Editing a minibinder against a VOC domain-containing protein

The target is a VOC domain-containing protein, or possibly one domain of it: MAVRPAVHLAIPVDDLSAARRFYGGVLGLDEGRSTDHWIDWNLHGHQLVTHLAADRGSRQLSEVDGHPVPIPHFGLLLPVEQFHALADRLRAAGTDFVLPPYRRYPGQPAEQWTMFFHDPAGNALEFKAFLDQSQVFAR

The starting design is an 84-residue minibinder: RRRRRRRAKMEIVRIGDTWWLKVQVGDLAVWKNLGPLPEDFTPEVREILRKIKEFAEEGLDLGDEEDFQRLMALFRELKELLRR

Modelled complex:
Amino acid sequence: MAVRPAVHLAIPVDDLSAARRFYGGVLGLDEGRSTDHWIDWNLHGHQLVTHLAADRGSRQLSEVDGHPVPIPHFGLLLPVEQFHALADRLRAAGTDFVLPPYRRYPGQPAEQWTMFFHDPAGNALEFKAFLDQSQVFAR
Amino acid sequence: RRRRRRRAKMEIVRIGDTWWLKVQVGDLAVWKNLGPLPEDFTPEVREILRKIKEFAEEGLDLGDEEDFQRLMALFRELKELLRR
Repeated sequence: MAVRPAVHLAIPVDDLSAARRFYGGVLGLDEGRSTDHWIDWNLHGHQLVTHLAADRGSRQLSEVDGHPVPIPHFGLLLPVEQFHALADRLRAAGTDFVLPPYRRYPGQPAEQWTMFFHDPAGNALEFKAFLDQSQVFAR
Repeated sequence: RRRRRRRAKMEIVRIGDTWWLKVQVGDLAVWKNLGPLPEDFTPEVREILRKIKEFAEEGLDLGDEEDFQRLMALFRELKELLRR
């Protein structure tokens, strides 16, 4: 069945080469079209666009599980194996973690891994993985 | 359907410690991460690179959906072969 709607998200970056290294290299996303001013990314079927811009937006904080986390943030719900593989790549790349990978609700049905980090331009990302796929993804 | 196909520039570019294939026509480009470039590509990787080069020399329009998807299909094959 075709996925009809997809998310389109545009975010500011200050260096397209750094964006390629991070989104294409570290995150492993396939690049779509680009110019000298922007790059399209295939974020697992959604369109992420990094636009070259001089000004980063202000950072605001909210609270998740007792931790201050930046808003806005974006990312994906991943299978657990892919979450940990990504976490390993992020660590090896020296990524600026806000919250390194940790487990929420241990031993409970909603048990999940989560991590928050910044891209090189200071945009905030969160990736998450549920241990029980019935909570988010049916098996 | 109006197409403006032109010869594309195909080059391999280094960013940091990884290598990238860039295919460019005018202001538009598509890049593919090749990773840490091995000294010897497999014959299968070389064949896909040859097909991409042939497509670039034949001419393409990155704004045209059919040309774009044809290039992306070759990039996906390349990605799979680079992963083994």

The site runs from a target helix carrying S17, R20, R21, G24 and G25, through a loop with G28, D30 and E31, into a strand spanning G32 to T35, with W38 nearby. The binder lays its third strand along this stretch, pairing the backbone of its A29 with that of target S34. Its first two strands face the target helix, and its second helix supplies salt bridges from E65 to target R33 and from K79 to target D30. All structures here, and all verdicts on whether binding improves, weakens or holds, are computed rather than measured.

The first mutant is F68D, in the binder's second helix, where the phenylalanine rests against target G32 and R33. It is predicted to be strongly deleterious, and the binder can no longer be placed reliably. Glycine leaves the target backbone exposed, and a flat ring probably covers that surface much better than a small carboxylate.

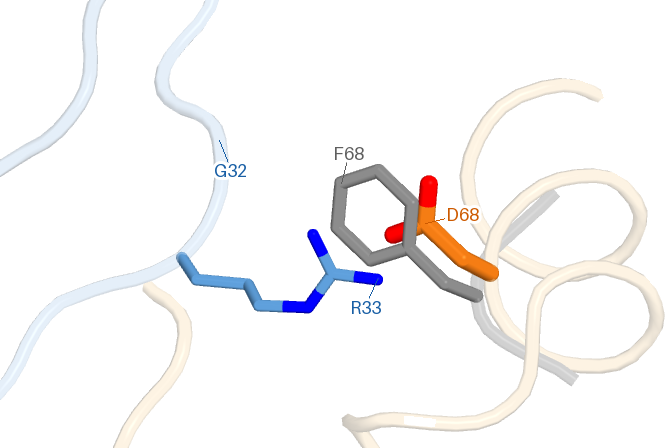
F68D beside target G32 and R33, with the old side chain gray, the new one orange and target residues blue. Throughout, dashed lines are the polar contacts of just the one model drawn; only those that persist from model to model count as bonds in the text.

V30Y changes a third-strand valine that only grazes target E31, G32 and R33. The prediction is strongly deleterious relative to the start, with no dependable binding mode. The two backbones run close together here, so there may be no room for a tyrosine.

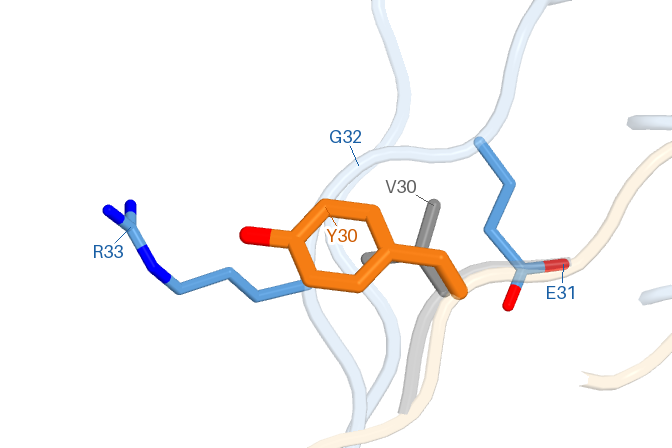
V30Y with target E31, G32 and R33.

G16N adds a side chain to a binder loop glycine that lightly brushes target R21. This is predicted to be deleterious, and the docking becomes uncertain. So faint a contact explains little, though the loop may rely on glycine's conformational freedom.

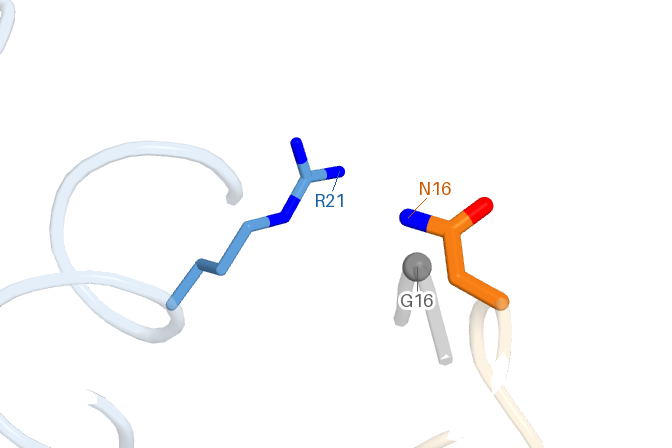
G16N with target R21.

Binder L28, on the third strand, sits at the fringe of target R33, S34, T35 and W38. The mutant L28E is predicted to be strongly deleterious and yields no trustworthy complex. A carboxylate may be costly to desolvate beside the target's tryptophan, even with an arginine nearby.

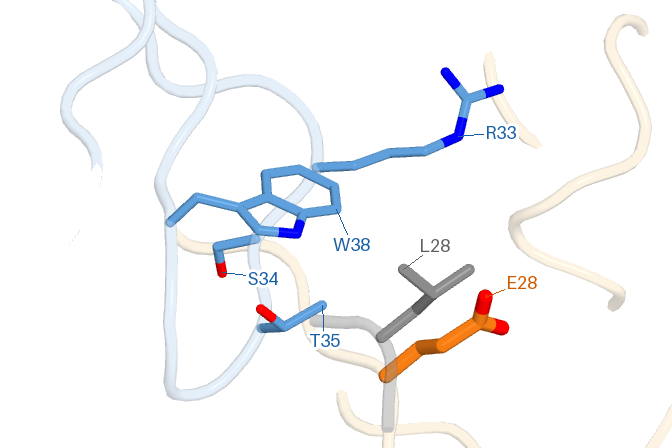
L28E with target R33, S34, T35 and W38.

L28N/L62D changes that same leucine along with binder L62, a loop residue whose backbone hydrogen-bonds to target R33. The pair is predicted to be strongly deleterious, leaving the binder without a settled position. Swapping two leucines for short polar residues could cost packing at the interface or within the binder, but their shares cannot be separated.

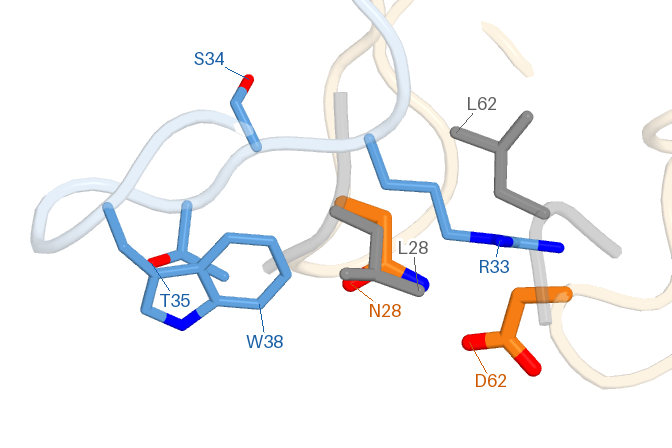
L28N/L62D with target R33, S34, T35 and W38.

In L28E/N33F, the glutamate is combined with an edit at binder N33, which hydrogen-bonds to the backbone of target G24. The computed effect is strongly deleterious, again with no reliable placement. Since L28E does comparable damage alone, we learn little about the phenylalanine.

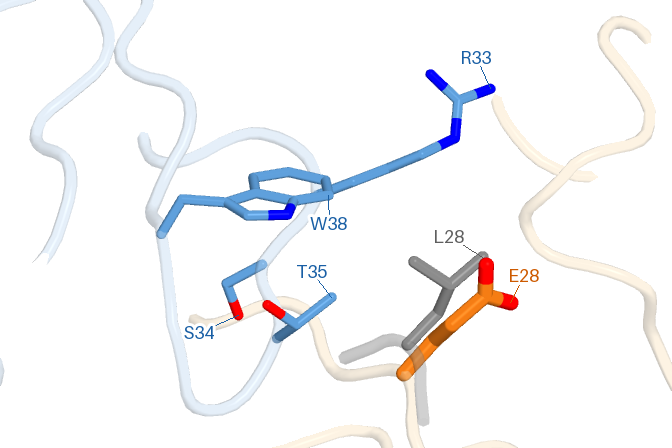
The L28E edit of L28E/N33F, with target R33, S34, T35 and W38.

V30L enlarges by one carbon the binder valine lying alongside target E31 to R33. It is predicted to be strongly deleterious, and no convincing complex emerges. Taken with the tyrosine, this suggests that space is tight at binder position 30.

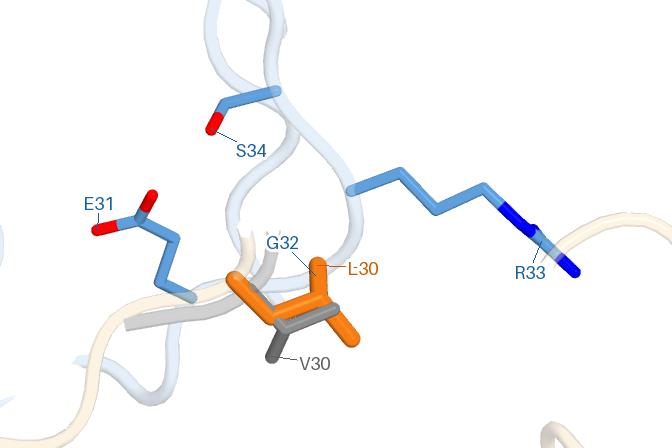
V30L with target E31, G32, R33 and S34.

F68R replaces the binder ring that covers target G32 and R33 with arginine. The prediction is strongly deleterious, with the binding mode unresolved. Repulsion from target R33 may contribute, but both charges have now failed here, so loss of the ring's packing is the simpler inference.

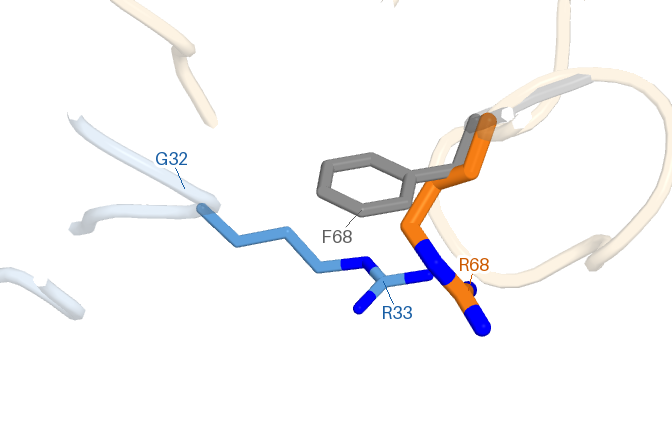
F68R with target G32 and R33.

D27L edits a binder loop aspartate in marginal contact with target S34 and T35. This mutant is predicted to be deleterious and cannot be docked with confidence. The contacts do not explain why; perhaps aspartate suits the turn leading into the third strand.

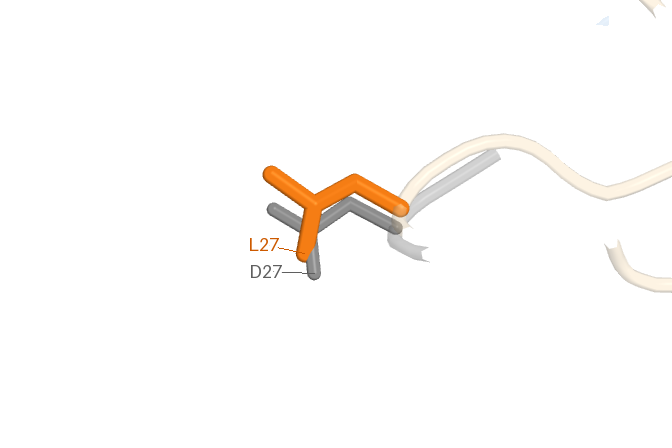
D27L, with no target residue close enough to be drawn.

V30Q/W31E changes the valine beside the target strand and its neighbour, binder W31, which leans on target R20 and E31. Together they are predicted to be strongly deleterious, with no credible pose, and the start remains the best design so far. Glutamine may crowd the strand, while glutamate removes a broad ring and brings a negative charge near target E31. Either could be enough.

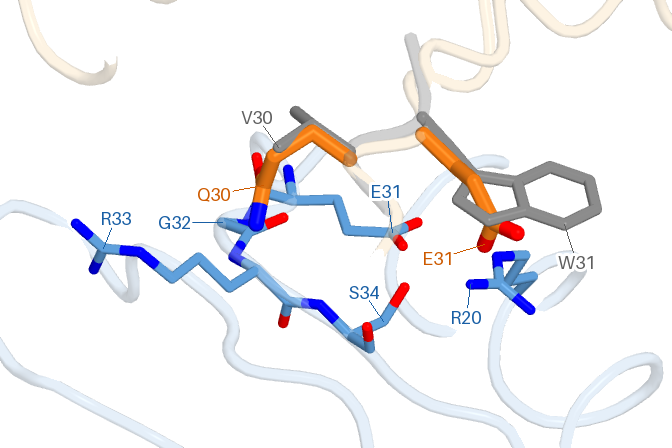
V30Q/W31E with target R20, E31, G32, R33 and S34.

I15N/K32Q replaces a first-strand isoleucine lying against target S17, R20 and R21, and a third-strand lysine that forms a salt bridge with target D30. The mutant is predicted to be strongly beneficial and becomes the best design so far, with both edits carried forward. Binder N15 still packs against target S17 and R21, and now hydrogen-bonds to the S17 backbone and to R21. Binder Q32 makes no persistent target contact. An amide plausibly suits this polar helix face better than a hydrocarbon, since it can both donate and accept hydrogen bonds. Neither edit is tested alone, however, so the gain belongs to the pair.

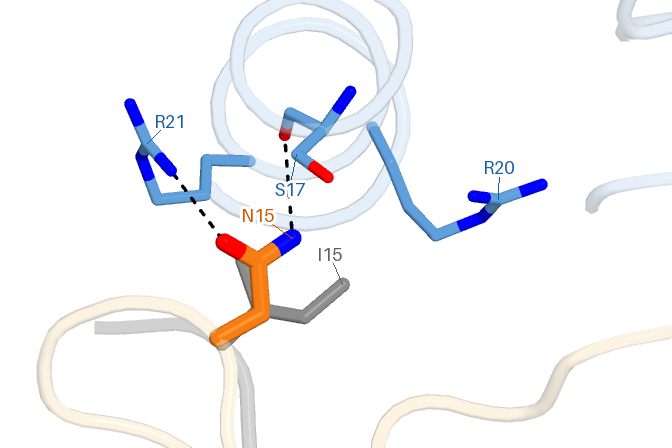
The I15N edit of I15N/K32Q, with target S17, R20 and R21.

On this background, V30S changes the valine, which now skims target G32, R33 and S34. The predicted effect is strongly beneficial, and the serine joins I15N/K32Q in the best design so far. Binder S30 hydrogen-bonds to the backbone of target G32, and binder W31 gains a backbone hydrogen bond to target E31, while binder L28 loses its packing against target R33. A small hydroxyl side chain probably lets the chains settle together while satisfying an exposed backbone group, which would also fit the poor results with larger residues.

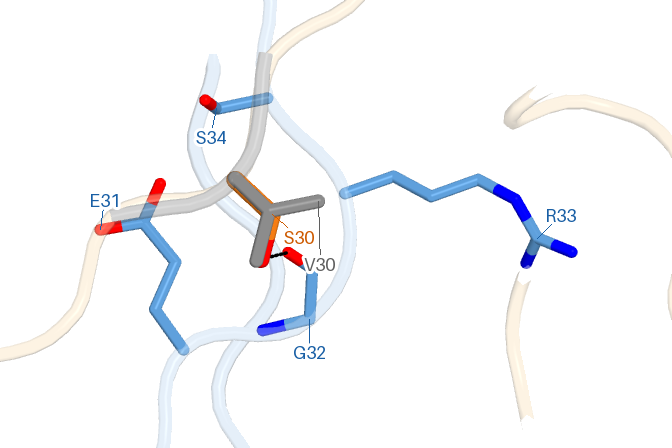
V30S with target E31, G32, R33 and S34.

W31K puts lysine in place of the binder tryptophan that lies on target R20 and E31. It is predicted to be strongly deleterious. The lysine keeps the contact with target R20 and the backbone hydrogen bond to target E31, but no longer packs against E31. Binder S30 and Q32 gain hydrogen bonds to the target E31 backbone, whereas binder N15 loses its hold on target S17 and its hydrogen bond to target R21. The indole seems to brace the binder between the target's helix and loop in a way that a flexible cation next to an arginine cannot.

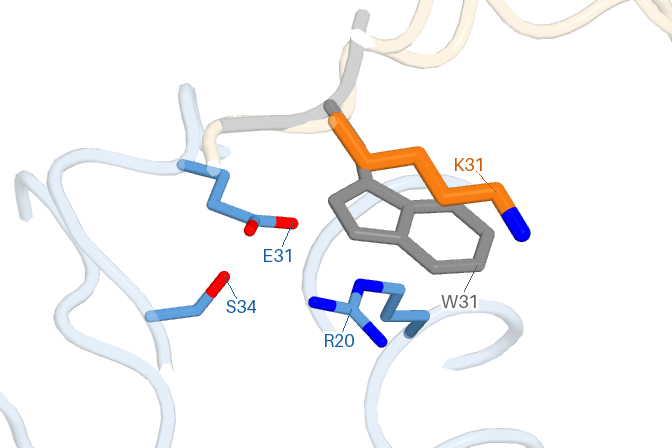
W31K with target R20, E31 and S34.

G63A adds a methyl group to a binder loop glycine just within reach of target R33. The edit is predicted to be neutral and is not kept. Alanine's contact is equally slight, and a new salt bridge from binder R76 to target D30 brings no evident advantage.

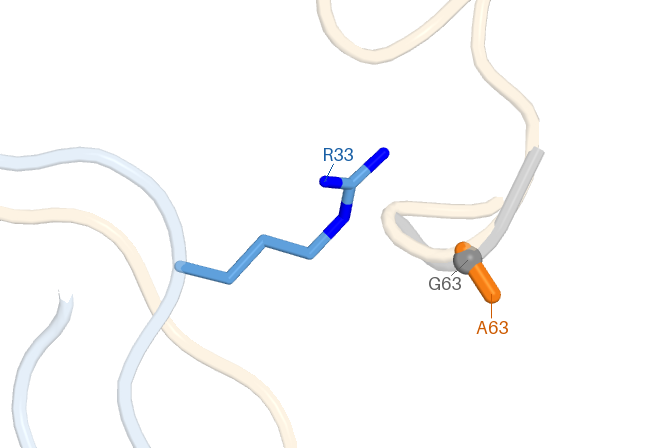
G63A with target R33.

Next door, L62F changes the residue whose backbone hydrogen-bonds to target R33. Predicted binding is essentially unchanged, so the leucine stays. That bond survives, presumably because it does not involve the binder's side chain. Elsewhere, binder S30 and Q32 pick up hydrogen bonds to the backbone of target E31, and binder K79 loses one to the backbone of target G28.

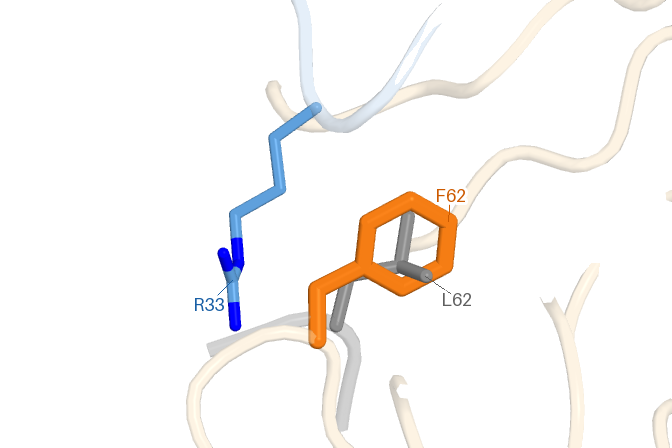
L62F with target R33.

L28M edits a leucine that, in the best design so far, rests on target W38. The prediction is neutral, and the edit is left behind. Methionine packs against target R33 instead, apparently trading one modest contact for another.

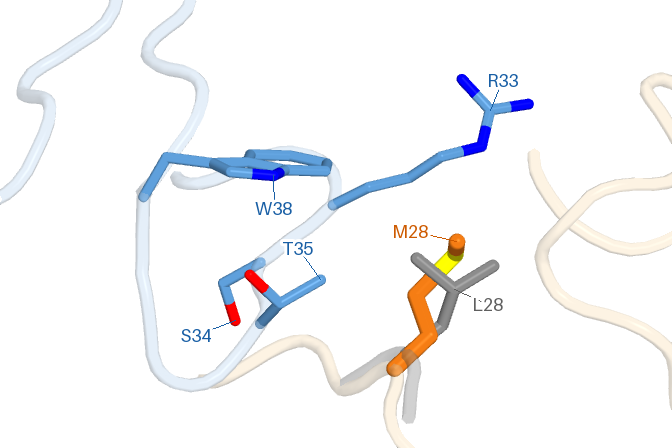
L28M with target R33, S34, T35 and W38.

L28R/N33F replaces that leucine and binder N33, which by now only brushes target G24 and G25. This mutant is also predicted to be neutral and is not adopted. Binder R28 retains packing on target W38 but sits near the like charge of target R33, while binder F33 settles against target G25. Gains and losses may cancel, or both may be small. Arginine's long side chain can lie along an indole, which may distinguish it from glutamate, although that was tried on a different background.

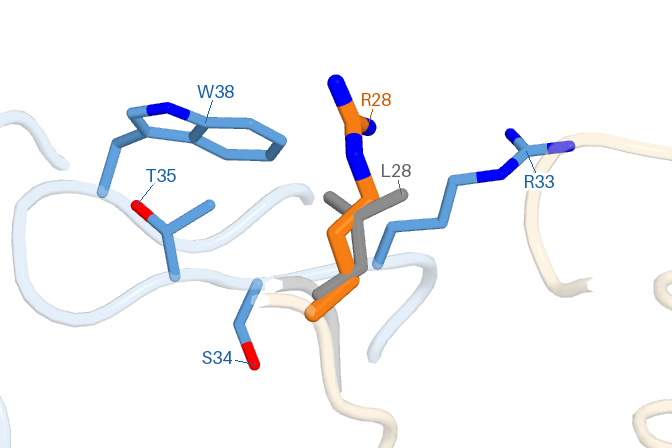
The L28R edit of L28R/N33F, with target R33, S34, T35 and W38.

N33Q lengthens the binder amide at the edge of target G24 and G25. It makes no appreciable predicted difference, and the asparagine is retained. Glutamine touches the two glycines just as lightly, suggesting that this position now contributes little.

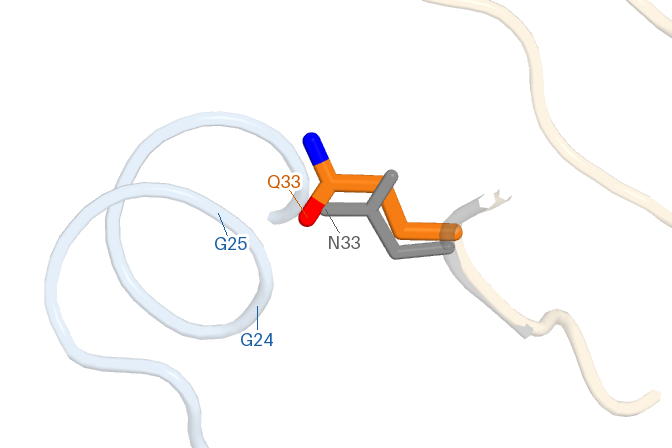
N33Q with target G24 and G25.

W20F/S30V shrinks the second-strand tryptophan that packs against target R20 and G24, and reverts the serine that hydrogen-bonds to target G32. The combination is predicted to be deleterious. Binder F20 merely grazes target E31, and binder V30 makes only faint contact with target G32 and R33. The hydrogen bonds from the binder W31 backbone to target E31 and from binder K79 to target G28 also disappear. Losing the serine could account for the decline, so the effect of the smaller ring remains open.

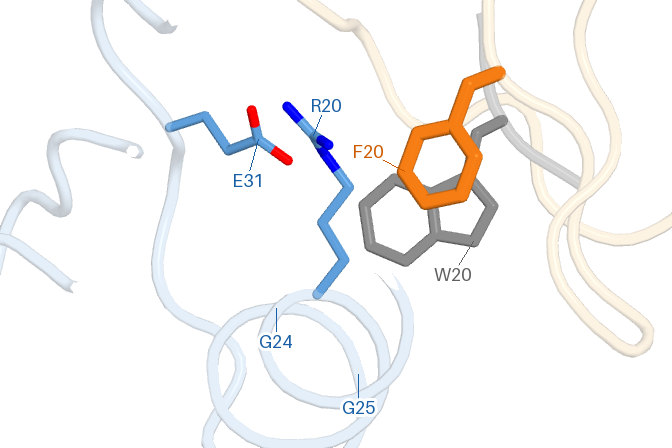
The W20F edit of W20F/S30V, with target R20, G24, G25 and E31.

The best design overall is I15N/V30S/K32Q, which has a confidently modelled interface and is predicted to bind far better than the start: RRRRRRRAKMEIVRNGDTWWLKVQVGDLASWQNLGPLPEDFTPEVREILRKIKEFAEEGLDLGDEEDFQRLMALFRELKELLRR

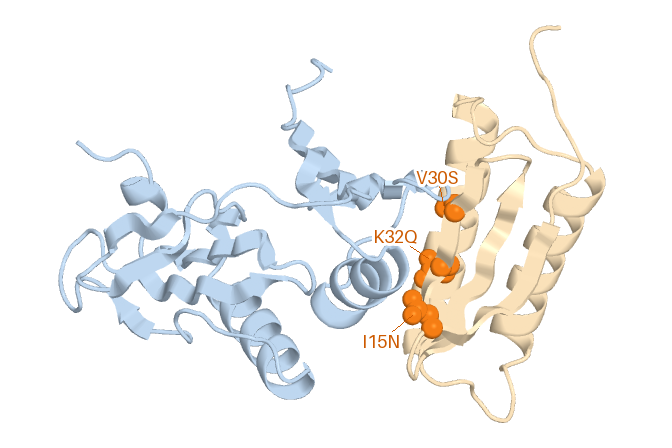
The final complex, with the target pale blue, the binder pale orange and the side chains of I15N/V30S/K32Q as orange spheres.

The predictions favor a binder that runs a strand close along target E31 to S34 and satisfies the backbone there. Binder A29 supplies main-chain pairing, and position 30 does best with a small hydrogen-bonding serine. Aromatic side chains support this arrangement, with binder W31 on target R20 and E31, and binder F68 on target G32 and R33. Facing the target helix, asparagine at binder position 15 is favored, at least together with glutamine at 32. Binder W20, the backbone of L62, and the salt bridges from E65 and K79 complete the modelled interface, though their individual worth is not established.

In the improved design, binder positions 28, 33, 62 and 63 accept some substitutions without predicted gain, with leucine or methionine serving about equally at 28. The predictions argue against anything larger than valine at binder position 30, a charged residue in place of the ring at 31 or 68, glutamate at 28, and the loop edits G16N and D27L.